Client: How can a nanobody grip a site where greasy side chains spread across a loop and helices, bordered by amides and acids? The target is arthropod Transmembrane and TPR repeat-containing protein 2, possibly a single domain.

Target: MHKQPPPLCFHQSLTLPSFSITAYGNLANILSSQGKKEEAEWAYKKALSYRSNMADVHYNLGILFQEQKRYHEALQEYKLAIQFRPRMASE

Starting nanobody: QVQLQESGGGLVQAGGSLRLSCTYSGQTSSVYIVGWFRQAPGKERETVATIITDGSSTQYADAVKGRFTISRDNAKDTVYLEMNSLKPEDTAVYYCASLRVTSRGILIDNWGQGTQVTVSS

Co-folded model of the target and the binder:
């Protein structure tokens, strides 16, 4: 069966499971590589909303801002990336 | 546009296993999130599992963790749902869907037609 699925729109209320923090970062990288800059920004910020101290995510968001000539925003993200340089997961 | 088609549903006894397939066609390079959803009679459609098609992440509803596995075969533009230790409460029409990220959130982009799974006791 095959009931008709709901219409596609921004107002869909279907509850989706939350992705992992790493998944949002990876998704943002995919979207950025496709030139979907606003979508990528959303995904980077979503990842940071769960863990604000991810240096690699700040760095990649900085790159995204720089590509859009948003230089002040890029600088702020690069500063955070330097500040949060990871104690790498290899520890 | 992307079209999705489910297959592999059927009748199975409790404790049994079943594998669903979701094959997508059309502009398949635009497919980067695929999800499995289910709708039992009289209930709202609910998320079962999602996958990012680069293989980097999967997510599961609590009710299916440890029993269901979502996977992909990008050469075949296909996503699978391996369902083990099936219970009567897993009875539902199962749908696959592609998801799209927008600047405001994640939306369902395209739905499949659904495949019935019936688990008898």

Consultant: It must cover nonpolar surface without stranding polar groups. All structures and binding effects here are predictions, not laboratory measurements. Numbering runs sequentially along each chain, and each variant is compared with the best design so far, the reference.

Client: What do V101D and I108V do in CDR3?

Consultant: The modelled interaction gets far weaker. Binder Val101 originally contacts target Leu27, Leu31, Glu39 and Trp42, and Ile108 meets target Leu14. The variant cannot be placed reliably, perhaps because aspartate suits neither greasy nor acidic neighbours.

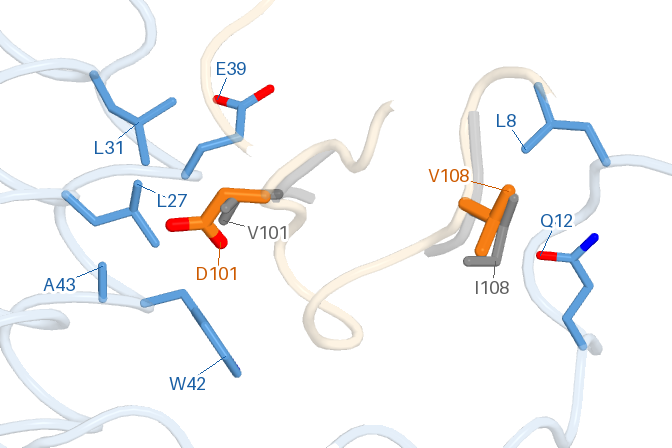
V101D and I108V overlaid on the reference pose near target Leu27, Leu31 and Trp42, with old side chains gray, new ones orange and target residues blue. Throughout, dashed lines are the polar contacts of just the one model drawn; only those that persist from model to model count as bonds in the text.

Client: And T102F with L107T?

Consultant: Predicted binding is essentially unchanged. Both CDR3 positions are peripheral: Phe102 finds no lasting partner, and Thr107 only grazes target Pro7, Leu8 and Phe10.

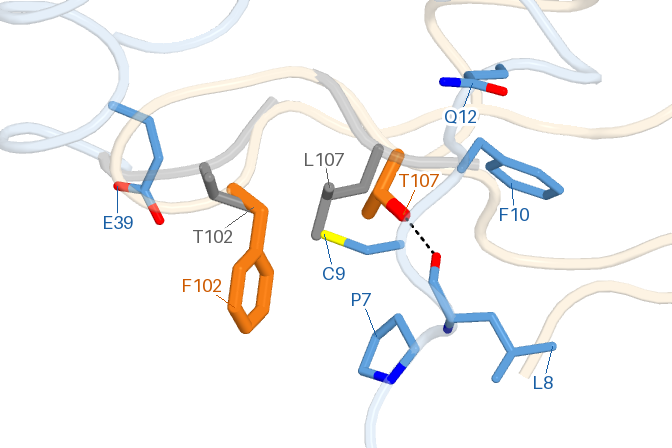
T102F and L107T with target Pro7, Leu8, Phe10 and Glu39.

Client: What about S103R?

Consultant: The calculation is indifferent. This CDR3 arginine adds a salt bridge to an existing contact with target Glu38, but the cost of shedding water may cancel the attraction.

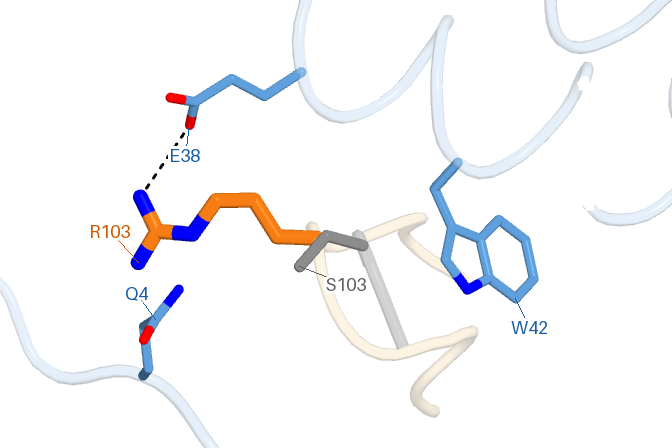
S103R beside target Glu38 and Trp42.

Client: Y32N, in CDR1?

Consultant: It is expected to enhance affinity and becomes the reference. Tyrosine lies against target Leu27 and Leu31, whereas asparagine hydrogen-bonds to target Gln34, suggesting that a small amide suits this polar edge. Binder Ile108 also gains target Leu16.

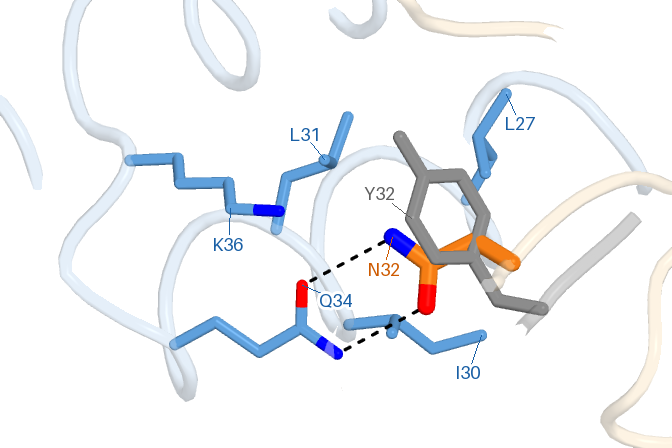
Y32N near target Leu27, Leu31 and Gln34.

Client: How do I106L and I108L fare?

Consultant: The predicted effect is negative. Binder residue 106 trades target Phe19 for Pro17, and 108 leaves target Leu14 and Leu16 for Phe10. These CDR3 edits preserve greasiness, so branching probably matters.

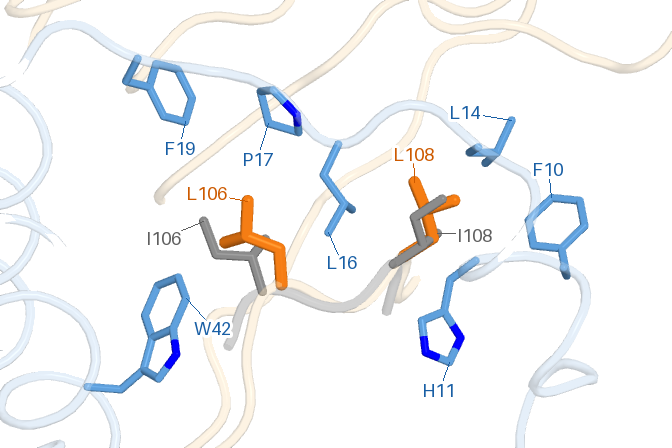
I106L and I108L among target Phe10, Leu14, Pro17 and Phe19.

Client: S57V together with I108Y?

Consultant: This variant is predicted to bind more tightly, and both edits carry forward. In CDR2, Val57 rests on target Thr22, Ala23 and Asn26, where serine had little contact. Binder Tyr108 lies along target Leu14 through Pro17 and hydrogen-bonds to the Thr15 backbone, while binder Thr47 loses its bond there. Either edit could supply the gain by covering more surface.

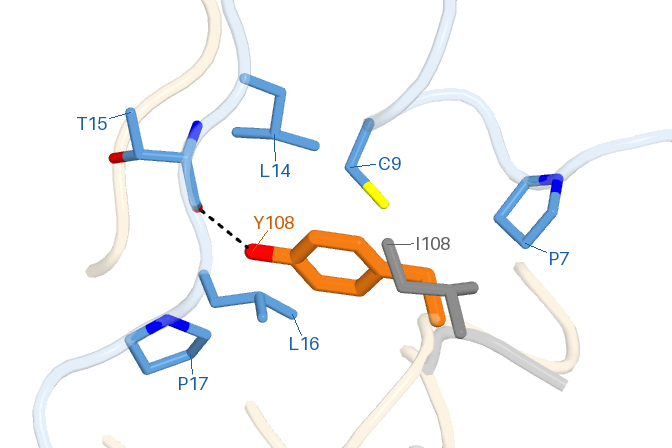
I108Y along target Leu14, Thr15, Leu16 and Pro17.

Client: What if I52L accompanies S103R?

Consultant: Expected affinity stays level, so neither is kept. In CDR2, Leu52 adds target Asn26 and Ile30 to Ala23 and Leu27, while binder Arg103 meets target Glu38 without a salt bridge. Extra contact need not help.

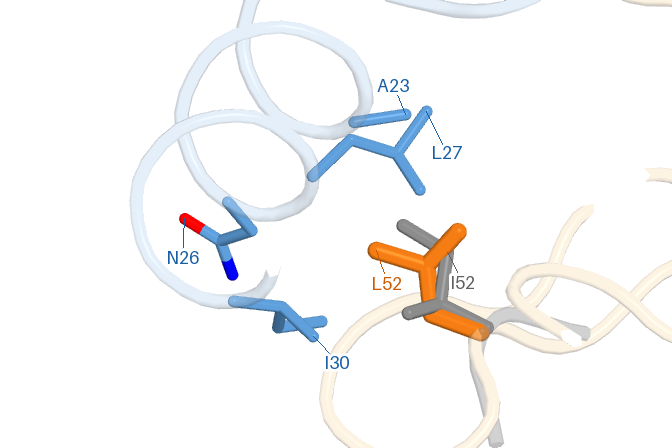
I52L against target Ala23, Asn26, Leu27 and Ile30.

Client: V57S plus G105Y?

Consultant: The pair is strongly disfavored by the calculation, and no dependable pose emerges. Serine may forfeit valine's packing on the target helix, or tyrosine may distort CDR3 where glycine skims target Trp42.

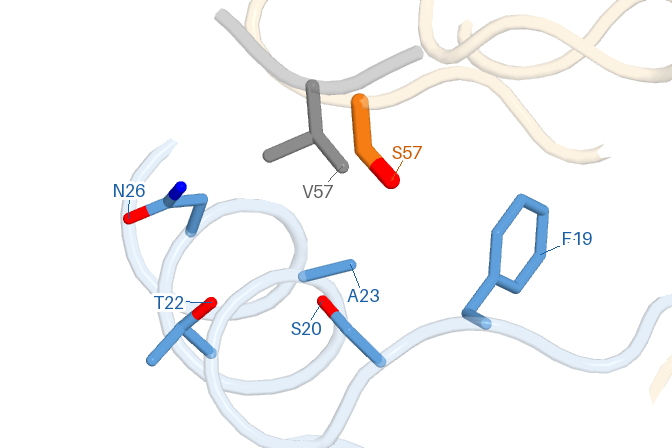
V57S near target Thr22, Ala23 and Asn26.

Client: And S29P with Y108L?

Consultant: The modelled interaction becomes much weaker. Leu108 merely brushes target Leu16, giving up tyrosine's broad contact and backbone bond. The pose shifts, and framework Arg45 and Trp111 lose target Leu14. Proline might also constrain CDR1, so the blame cannot be divided.

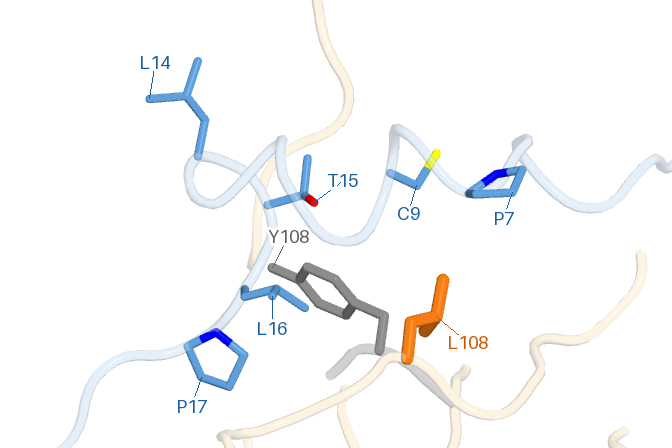
Y108L beside target Leu14 through Pro17.

Client: What happens with L99E and G105T?

Consultant: They are expected to reduce affinity sharply. Binder Leu99 covers target Pro17 and Phe19, where burying a charge is probably costly. With no trustworthy pose, however, replacing the flexible CDR3 glycine remains another explanation.

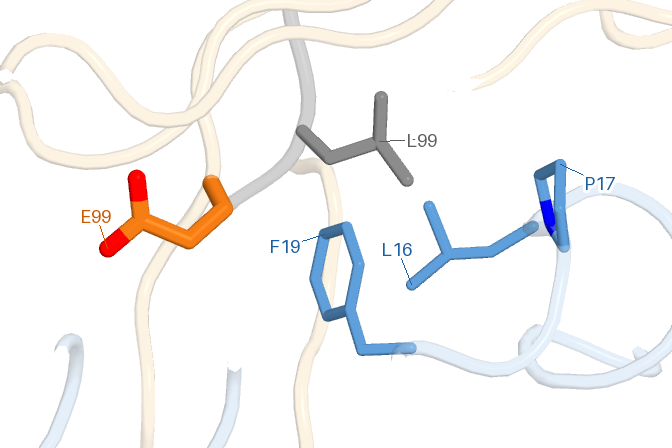
L99E near target Leu16, Pro17 and Phe19.

Client: How does S103R alone behave on this reference?

Consultant: It is predicted to bind more weakly. Contact with target Glu38 persists, but binder Thr47 loses target Pro17, Ser56 its bond to target Asn26, and Val57 its contact with target Thr22. An edit's effect apparently depends on its background.

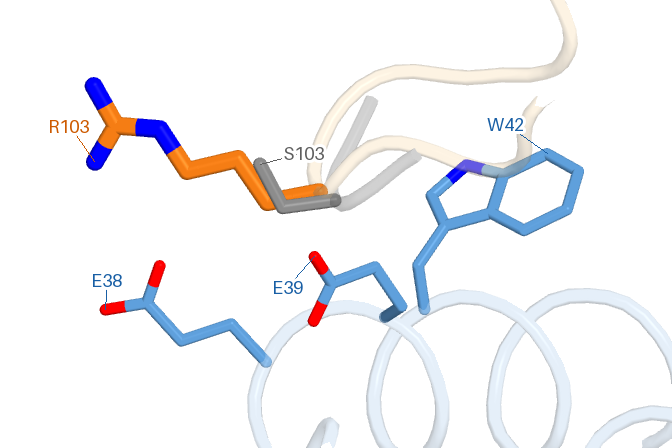
S103R with target Glu38, Glu39 and Trp42.

Client: V101I and Y108R?

Consultant: The predicted effect is strongly negative, with no settled placement. Isoleucine may crowd target Leu31 and Trp42, where valine fits, or arginine may be a poor replacement for a ring on the target's largely nonpolar loop.

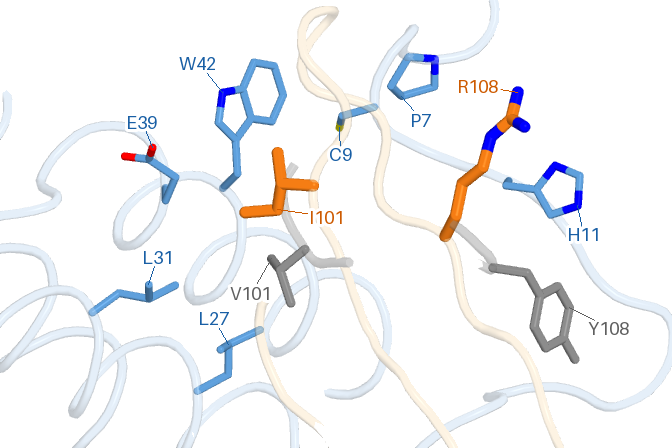
V101I and Y108R with target Pro7, His11, Leu31 and Trp42.

Client: What about S29Y with R104S?

Consultant: The calculation favors this variant, which becomes the reference. In CDR3, Ser104 forms a backbone hydrogen bond to target Trp42, which arginine only grazes. In CDR1, Tyr29 skims target Gln34 just as serine does. The new bond is a plausible cause, though neither edit is tested alone.

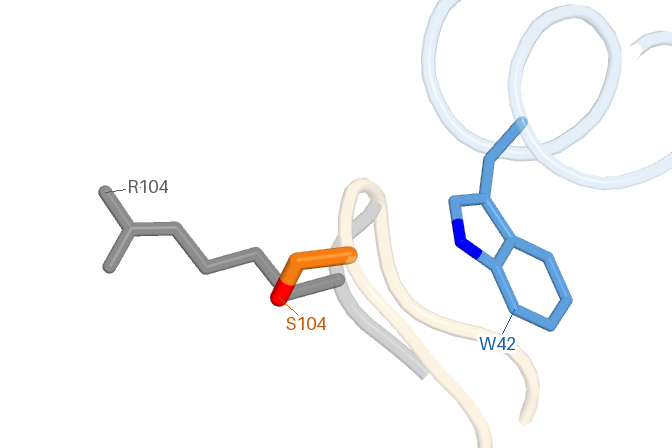
R104S beside target Trp42.

Client: T50I, in CDR2?

Consultant: It is predicted to bind far more weakly. Both side chains contact target Pro17 and Phe19, although framework Trp111 loses target Leu14. Added bulk may be responsible, but the contacts hardly explain so large a drop.

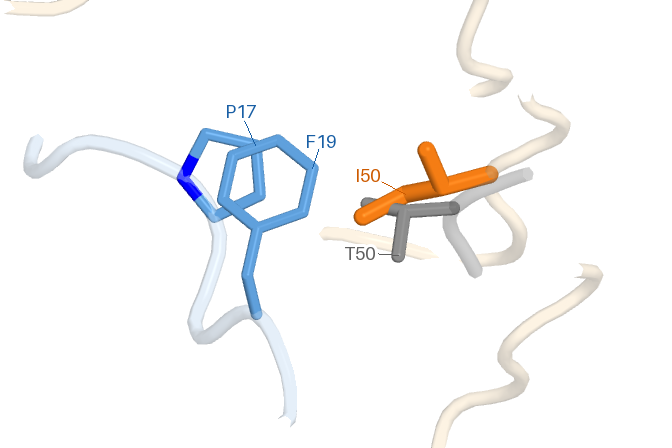
T50I against target Pro17 and Phe19.

Client: N32Q combined with S104W?

Consultant: Expected affinity falls steeply. Binder Gln32 keeps the bond to target Gln34 and adds contact with Leu31, but binder Trp104 loses the backbone bond to target Trp42. That points tentatively to the bulky tryptophan.

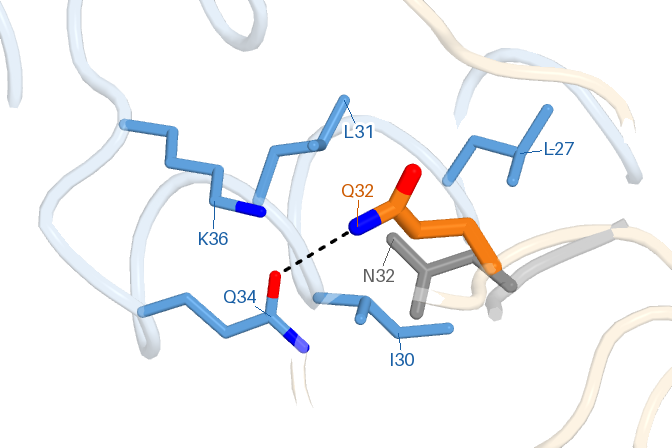
N32Q near target Leu31 and Gln34.

Client: And I52L with I106L?

Consultant: The modelled interaction weakens greatly. Binder Leu52 exchanges target Ala23 for Asn26, Leu106 loses target Phe19, and the Ser104 bond to target Trp42 disappears. Both variants containing I106L lose that Phe19 contact and fare worse, making it the likelier culprit, though it is never isolated.

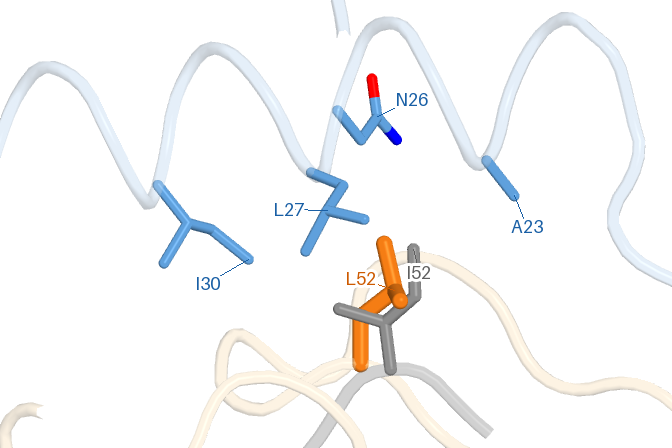
I52L among target Ala23, Asn26, Leu27 and Ile30.

Client: Which design comes out best overall?

Consultant: The one carrying S29Y, Y32N, S57V, R104S and I108Y. It is predicted to bind far more tightly than the start, with a confidently modelled interface.

Final nanobody: QVQLQESGGGLVQAGGSLRLSCTYSGQTYSVNIVGWFRQAPGKERETVATIITDGSVTQYADAVKGRFTISRDNAKDTVYLEMNSLKPEDTAVYYCASLRVTSSGILYDNWGQGTQVTVSS

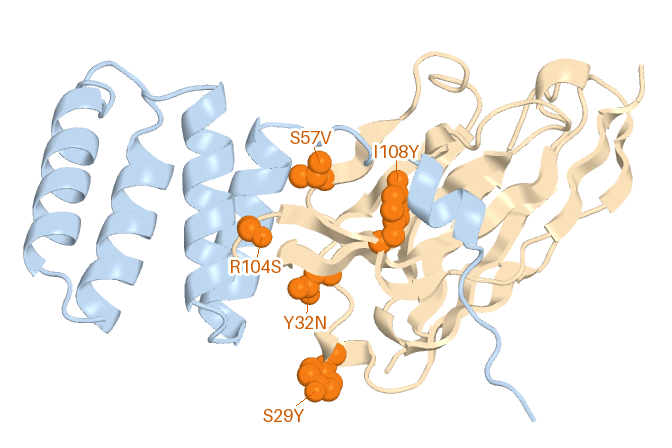
The final complex, with the target pale blue, the binder pale orange and side chains changed from the start as orange spheres.

Client: So what does this target want from a binder?

Consultant: The predictions favor closely fitted, uncharged side chains over its nonpolar centre. Binder Thr50 and Leu99 cover target Pro17 and Phe19, while binder Ile33, Ile52 and Val57 line the target stretch from Phe19 to Leu27. Binder Val101 and Ile106 meet target Trp42. Tyrosine suits binder position 108, offering a ring and a hydrogen bond to the target loop, with framework Phe37, Arg45, Thr47 and Trp111 alongside.

At the rim, they favor compact polar residues: binder Asn32 bonding to target Gln34, Ser56 to target Asn26, and the Ser104 backbone to target Trp42. They disfavor isoleucine at binder position 50 and give no reward for arginine at 103. Judging only from paired edits, they also discourage acids at 99 or 101, leucine at 106, leucine or arginine at 108, tryptophan at 104, and replacing Gly105.